# Minibinder design against serine acetyltransferase

The target was serine acetyltransferase.

Target sequence: MINIDPATLWQIIRAEAEHEAQARPAMQRYFDAYVQRHETFGEAFAALLAADLMRSDATLPDMAAEFSTVIKQTGSDTSAAADVHKIASSNPACPNVLTAFLSFRGIHAIQSHRIAHAHWLAGEKTFAVLLQNWCAKSYNVDIHPAARIGKGLFVDHAMGIVIGETAVVEDEVSMWHGVTLGSTFAEAGDRHPKVRRGATLAAHAIVLGNIEIGEGAVIAAGSVVRTSIPAGMVAAGVPAKIIKAVSGTYAAITAPSSLDR

Starting binder: MTREELRELVSRFLATDDKRELRALGQEAADLSDDDARYVARRLARRAREARDAAARKRIDNKLAWFAVSLPIELMFEIYAEVQQ

This is the structural model for those sequences.
């Protein structure tokens, strides 16, 4: 589809913020703080996340510069740009790119996780878990720092998402609020789901154990999945059953009864 | 719009750095056909590439952004993908 780089995305966001400030001058200070004073998308995102995550406790230092460094070193600004683009281009409720950047909690939670993951990989596990905790407090999204999360994700609403330590979420996965990628018991080792490229996990889908959700598979809203789902298949129910191949229009993916046909 | 009208629109975008004027020009452009919008964007992008220095280029890139954010989101992204090649 589109391969927009962070610099181009930032020009768009800044222009949109200028447009909105002219329409509502009282908001100028807000747009200055979160958009206009930042030269790059990565710096702006770092400042946004630092404001959200660190504000909860007056003893915490401003971590914006540290987050900006991690984002630059990992190249995760490119991953975040793919997420912003995905929401802005795919979510009809999203009016513009600025809104996707400023207000879509799922994008913030995923980028916060990428920072925590970098610290986890560097052996700074205590700090990574603190970041996980602050993300859960700020966004109501709980992602273990070891989880491997791709880019270009569609994460809508996000509140109530839980993703366990050994989970994998590949690129272009779509996920709604309340999704759980968990384990069934206190198992050691590789015990969490593997969600392959382009799969869809509708609202409140629960996926348990070291099972695979195949490429492009669709898990209907409210389903409980305990067995692997082949690529391109639709599963629904409690417990979930494979009900058909993915085909045609997917507008009713979140409606299990419409999928039974 | 005629090609002459589109060229005049490009000239008006290039002639101003005033943000209120840029917004008003963007609103005028919101109803352009896809082909007309691509024509305007190509000319603005070409003028940015031909700019004498980085500061001049940045100002023209900003005018392109003001134009593009007035368009439907999908068209905006398609235009940027095209003009960055």
């Amino acid at each position: 589809m589109i391969n927009i780089d962070p610099a181009t995305l930032w020009q768009i966001i800044r222009a949109e913020a200028e447009h909105e400030a002219q329409a509502r001058p009282a908001m100028q200070r807000y747009f200055d703080a979160y958009v206009q004073r930042h030269e790059t998308f990565g710096e702006a995102f770092a400042a946004l996340l630092a404001a959200d995550l660190m504000r909860s406790d007056a003893t915490l230092p401003d971590m914006a510069a540290e987050f900006s460094t991690v984002i630059k070193q990992t190249g995760s600004d490119t991953s975040a740009a793919a997420d912003v683009h995905k929401i802005a281009s795919s979510n009809p409720a999203c009016p513009n790119v600025l809104t996707a950047f400023l207000s879509f909690r799922g994008i913030h939670a995923i980028q916060s996780h990428r920072i925590a993951h970098a610290h986890w990989l560097a052996g700074e596990k205590t700090f990574a878990v603190l970041l996980q905790n602050w993300c859960a407090k700020s966004y109501n999204v709980d992602i273990h720092p070891a989880a491997r999360i791709g880019k270009g994700l569609f994460v809508d609403h996000a509140m109530g998402i839980v993703i366990g330590e050994t989970a994998v979420v590949e690129d272009e996965v779509s996920m709604w609020h309340g999704v759980t990628l968990g384990s069934t018991f206190a198992e050691a080792g590789d015990r969490h789901p593997k969600v392959r490229r382009g799969a869809t996990l509708a609202a409140h889908a629960i996926v348990l154990g070291n099972i695979e959700i195949g490429e492009g598979a669709v898990i209907a809203a409210g389903s409980v999945v305990r067995t692997s789902i082949p690529a391109g298949m639709v599963a629904a129910g409690v417990p979930a059953k494979i009900i058909k191949a993915v085909s045609g229009t997917y507008a009713a993916i979140t409606a299990p009864s419409s999928l039974d046909r | 719009m005629t090609r002459e009208e589109l060229r005049e629109l490009v000239s008006r975008f290039l002639a101003t750095d005033d943000k209120r004027e840029l917004r008003a020009l963007g609103q005028e452009a919101a109803d352009l056909s896809d082909d007309d919008a691509r024509y305007v964007a190509r000319r603005l992008a070409r003028r940015a590439r031909e700019a004498r220095d980085a500061a001049a280029r940045k100002r023209i890139d900003n005018k392109l952004a003001w134009f593009a954010v007035s368009l439907p989101i999908e068209l905006m992204f398609e235009i940027y993908a095209e003009v960055q090649q």

All structures and outcomes here were computational predictions, and none was confirmed by experiment.

## Design 1: Q84M

Gln84, in binder helix 5, lay against target Thr8 and hydrogen-bonded to it. The predicted outcome of Q84M was a loss of binding, so the starting binder remained the working design. The mutant could not be placed reliably on the target. Methionine has no amide, so losing the hydrogen bond was a likely cause.

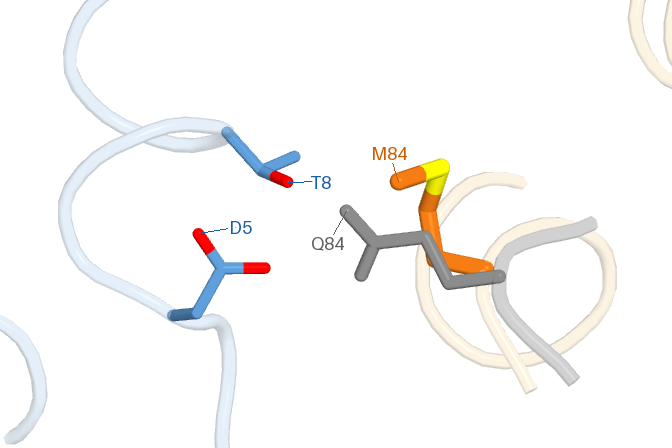
Q84M beside target Asp5 and Thr8, with the old side chain in gray, the new one in orange and target residues in blue. These views use one predicted model apiece and draw its polar contacts as dashes; a bond that most other predictions lack is treated as absent in the text.

## Design 2: R23E/D61N

Arg23, in binder helix 2, hydrogen-bonded to target His19 and rested on His19, Gln22 and Ala23. Asp61, in helix 4, grazed target Gln11. This form was predicted to perform worse than the working design and was dropped. Its position on the target was uncertain. A shorter, acidic residue at 23 may have suited the patch near target Glu18 poorly, though D61N could also have contributed.

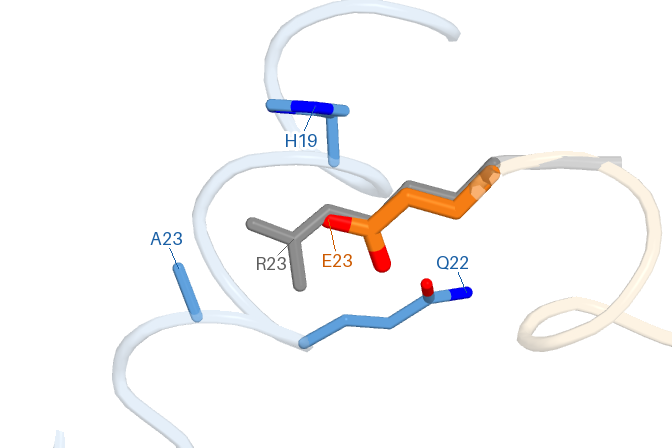
R23E near target His19, Gln22 and Ala23, with the variant overlaid on the earlier pose.

## Design 3: R20M/M76L

Binder Arg20, in helix 2, brushed target Gln22, while Met76, in helix 5, packed against target Ile12. With R20M/M76L, the binder was expected to grip more loosely, and neither mutation was kept. No dependable pose emerged. Branched leucine may have fitted Ile12 less well than flexible methionine, but the two changes were not separated.

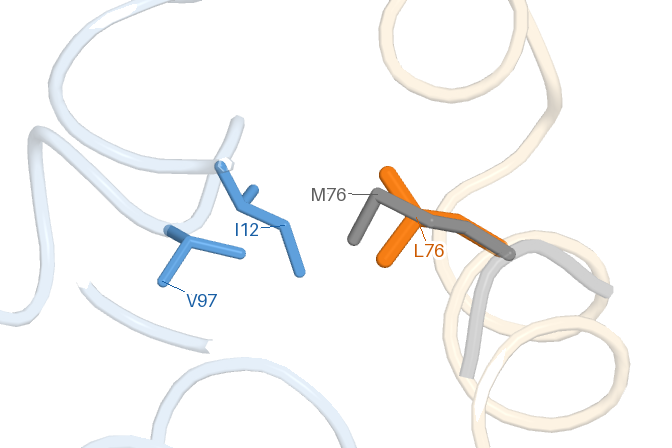
M76L with target Ile12 and Val97.

## Design 4: D61S

Binder Asp61 made only marginal contact with target Gln11. The computed result of D61S was weaker binding, and it was discarded. The binding mode became uncertain, which so light a contact did not readily explain.

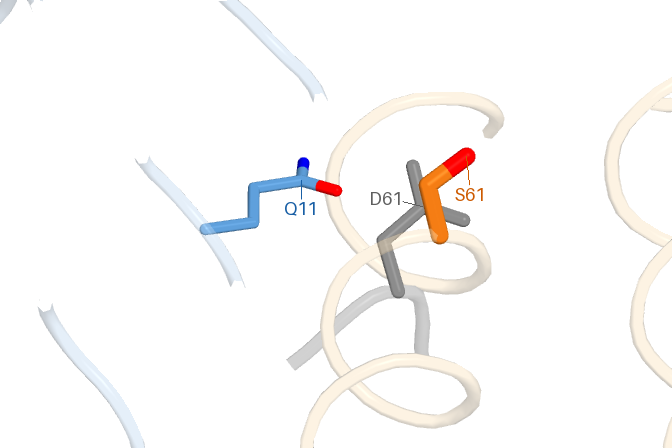
D61S next to target Gln11.

## Design 5: K19N/R20T/R23Q

In binder helix 2, Lys19 formed a salt bridge with target Glu18, Arg20 skimmed target Gln22, and Arg23 covered target His19, Gln22 and Ala23. The triple mutant fared worse than the working design in the prediction and was set aside. It had no well-defined placement. Three long, positive side chains had become shorter and neutral, probably costing both reach and attraction to Glu18.

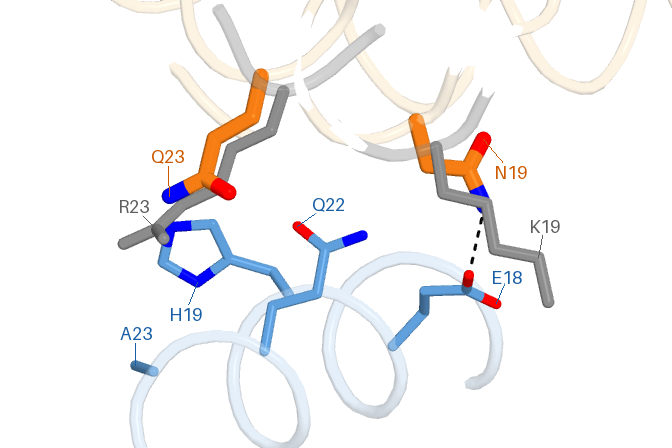
R23Q and K19N facing target Glu18, His19, Gln22 and Ala23.

## Design 6: R23Y

Binder Arg23 lay across target His19, Gln22 and Ala23, with a hydrogen bond to His19. Once R23Y was made, the modelled grip tightened, and this became the working design. Tyr23 packed against His19 and Gln22 without the hydrogen bond, and binder Ile73 gained a contact with target Ala88. A flat, rigid ring may have covered this patch better than a mobile arginine.

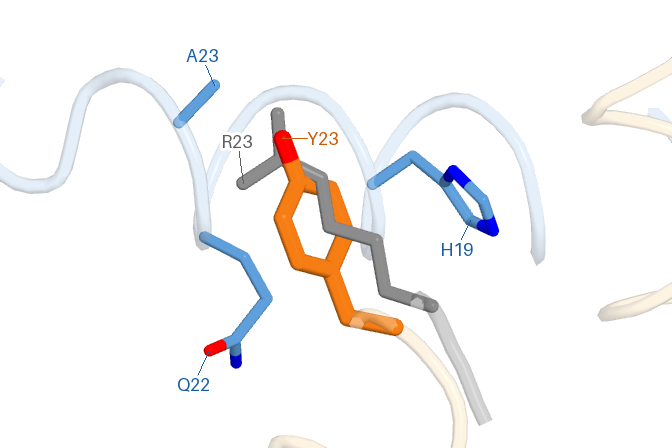
R23Y alongside target His19, Gln22 and Ala23.

## Design 7: F77Y/Q84L

Phe77, in binder helix 5, sat among target Ile4, His85, Ala88, Ser89 and Val97, and Gln84 hydrogen-bonded to target Thr8. The predicted outcome was a large loss of binding, so the pair was rejected. No trustworthy pose was found. Tyrosine's hydroxyl may have crowded a largely nonpolar pocket, and leucine could not hydrogen-bond to Thr8.

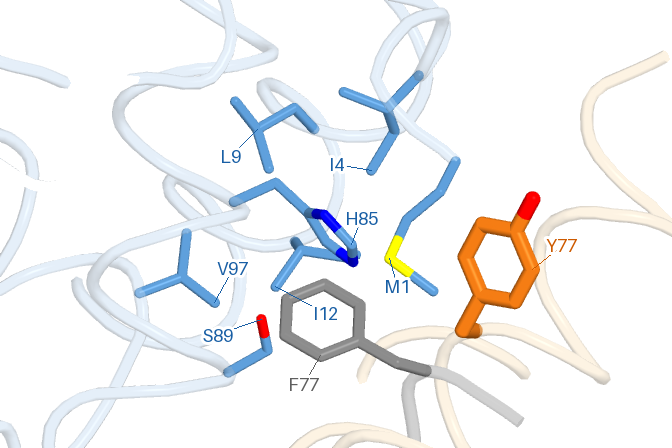
F77Y among target Met1, Ile4, Leu9, Ile12, His85, Ser89 and Val97, with the variant overlaid on the earlier pose.

## Design 8: Y23L/N62S/Q84F

Binder Tyr23 rested on target His19 and Gln22, Asn62 in helix 4 grazed target Gln11, and Gln84 bonded to target Thr8. This form was predicted to perform far worse than the working design and was not kept. Its placement was unresolved. Removing the ring at 23 and the amide at 84 plausibly weakened both ends of the interface, although no single mutation could be blamed.

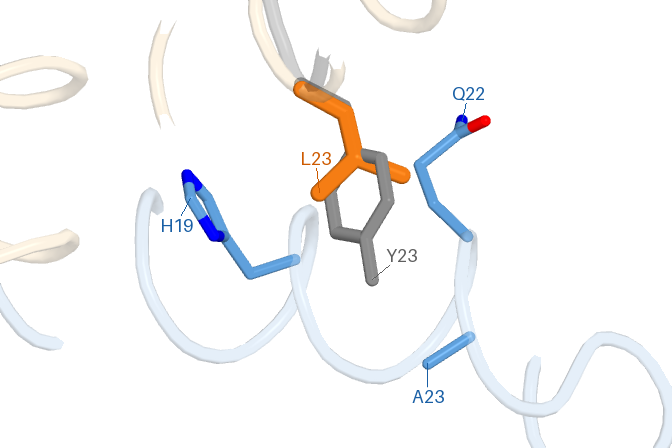
Y23L near target His19, Gln22 and Ala23, with the variant overlaid on the earlier pose.

## Design 9: I73L/F77I/Q84I

In binder helix 5, Ile73 contacted target Ala88 and Asn96, Phe77 occupied the neighbouring pocket, and Gln84 bonded to target Thr8. With these mutations, the binder was expected to hold on far more loosely, and the working design stood. The complex could not be modelled with confidence. Isoleucine may have underfilled the pocket at 77, and position 84 had again lost its polar group.

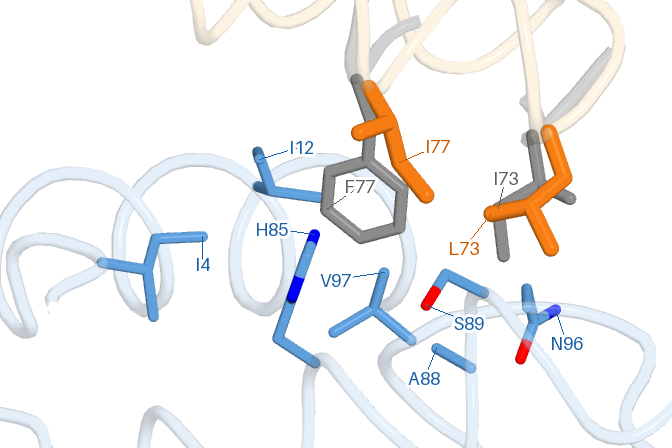
F77I and I73L with target Ile4, Ile12, His85, Ala88, Ser89, Asn96 and Val97, the variant overlaid on the earlier pose.

## Design 10: W66H/I73T

Trp66, in binder helix 4, leaned on target Glu18 and His19, and Ile73 on target Ala88 and Asn96. The computed outcome was a large gain in binding, and both mutations entered the working design. His66 packed against target Ala15 and Glu18 and hydrogen-bonded to His19. Thr73 only skimmed target Ala88, Pro95 and Asn96. Smaller, more polar side chains may have seated better on these partly polar surfaces, but each mutation's share was unknown.

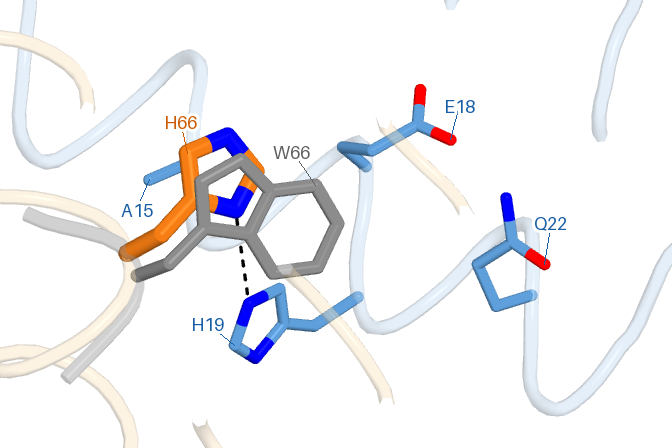
W66H with target Ala15, Glu18, His19 and Gln22.

## Design 11: D61N/V69I

In binder helix 4, Asp61 brushed target Gln11, and Val69 nestled against target Ile12, Ala15, Glu16 and His19. The pair was predicted to perform worse than the working design and was dropped. Asn61 still grazed Gln11. Ile69 lost Ile12 while keeping the other contacts, and binder His66 gained a hydrogen bond to target Glu18. The extra carbon at 69 may have upset a close fit, though D61N, also present in Design 2, could have been responsible.

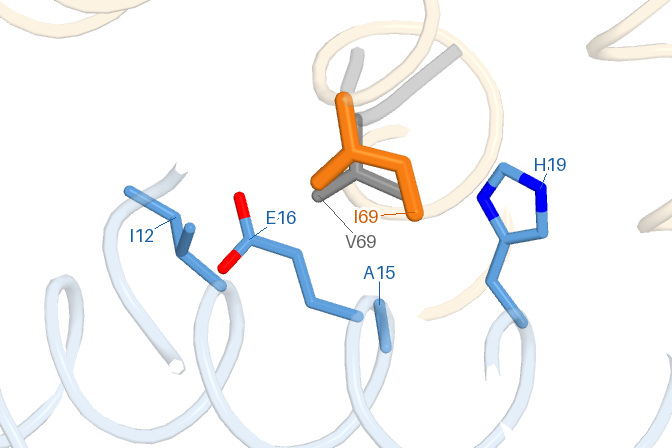
V69I against target Ile12, Ala15, Glu16 and His19.

## Design 12: G26A/E74R

Neither Gly26, in binder helix 2, nor Glu74, in helix 5, touched the target consistently. Once G26A/E74R was made, the predicted grip was tighter, and both mutations were carried forward. Ala26 lightly touched target His19, while Arg74 made no lasting contact. The contacts explained little, although alanine favors helices more than glycine does and may have steadied helix 2.

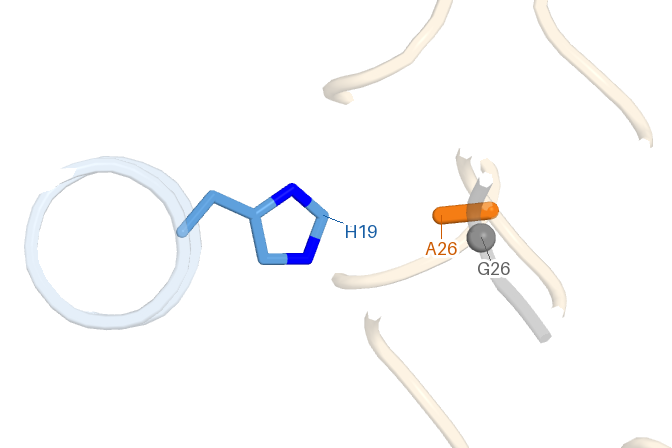
G26A near target His19.

## Design 13: Y23K/F77L

Binder Tyr23 lay on target His19 and Gln22, and Phe77 reached target Ile4, His85, Ala88, Ser89 and Val97. The modelled outcome was a large loss of binding, and the pair was discarded. Lys23 kept tyrosine's partners, but Leu77 lost Ile4 and Val97. Binder Thr73 gained a hydrogen bond to the backbone of target Pro95. An underfilled pocket at 77 was a likely cause, though losing the ring at 23 may also have mattered.

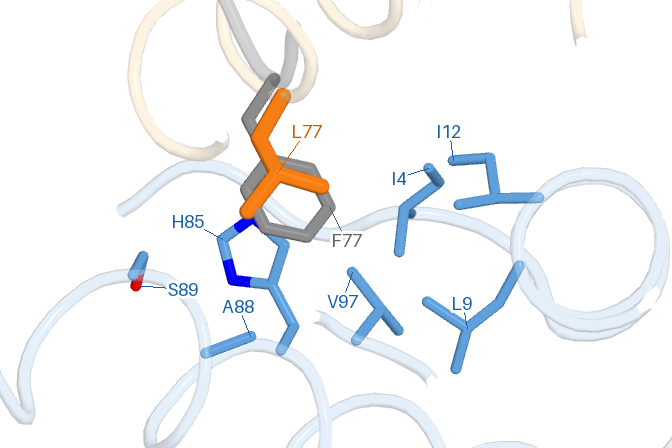
F77L among target Ile4, Leu9, Ile12, His85, Ala88, Ser89 and Val97.

## Design 14: A30K/D31G/D61R

Ala30 and Asp31, in a binder loop, had no regular target contact, and Asp61 just reached target Gln11. This form was predicted to outperform the working design and replaced it. Lys30 and Gly31 still lacked steady contacts, but Arg61 hydrogen-bonded to target Thr8. Arginine's length probably allowed a bond beyond the reach of aspartate, asparagine or serine. The loop mutations or the more positive overall charge could also have helped.

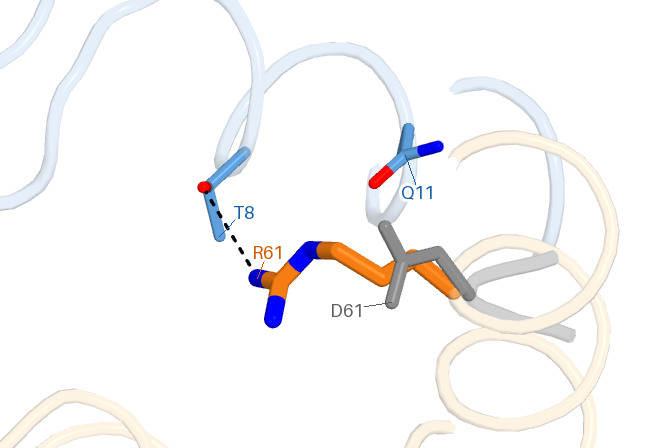
D61R with target Thr8 and Gln11.

## Design 15: A81E

Ala81, in binder helix 5, packed against target Met1. With A81E, the binder was expected to grip about as tightly as the working design, and the mutation was not adopted. Glu81 only brushed Met1, and binder Gln84 lost its hydrogen bond to target Thr8. The unchanged outcome suggested that neither contact was essential by this stage, perhaps because Arg61 offered Thr8 another partner.

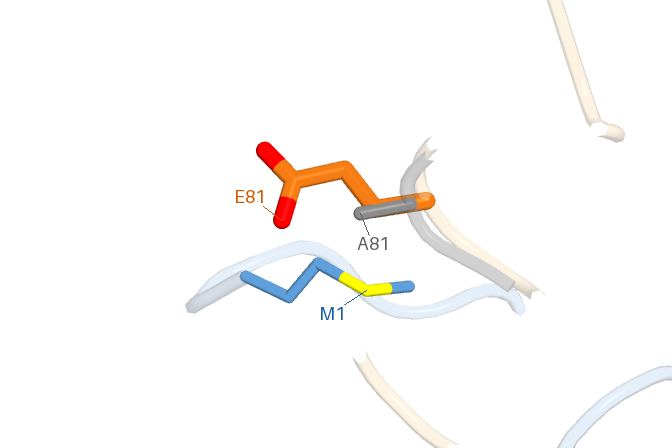
A81E beside target Met1.

## Final design

Design 14 was the best overall, carrying R23Y/G26A/A30K/D31G/D61R/W66H/I73T/E74R. It was predicted to bind far better than the starting binder, with a confidently modelled interface.

Final binder: MTREELRELVSRFLATDDKRELYALAQEAKGLSDDDARYVARRLARRAREARDAAARKRIRNKLAHFAVSLPTRLMFEIYAEVQQ

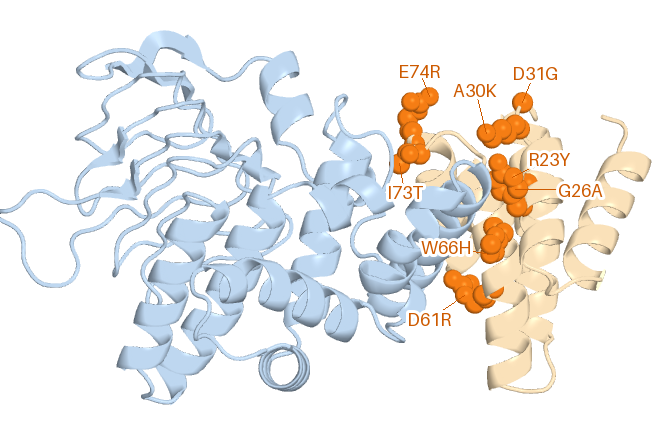
The whole final complex, with the target in pale blue, the binder in pale orange and side chains that differ from the start as orange spheres.

## What the predictions favored

The predictions favored a nonpolar core, with binder Val69, Met76 and Tyr80 around target Ile12 and Phe77 in the pocket of target Ile4, His85, Ala88, Ser89 and Val97. Every design that replaced Phe77 had much weaker predicted binding, although each carried other mutations too.

Around target His19, they favored rings: tyrosine at binder position 23, the only gain traced to a single mutation, and a hydrogen-bonding histidine at 66, which arrived with a small, polar threonine at 73. Binder Lys19 stayed against target Glu18. Near target Thr8, the preference was for long polar side chains, binder Arg61 and Gln84, while binder Ala65 and the Lys58 backbone met target Gln11.

On the binder, the predictions argued against hydrophobic residues at 84 and serine at 61. Less directly, since these came in combinations, they disfavored replacing Phe77 or Tyr23, enlarging Val69, putting leucine at 76 or asparagine at 61, and stripping the long side chains from helix 2.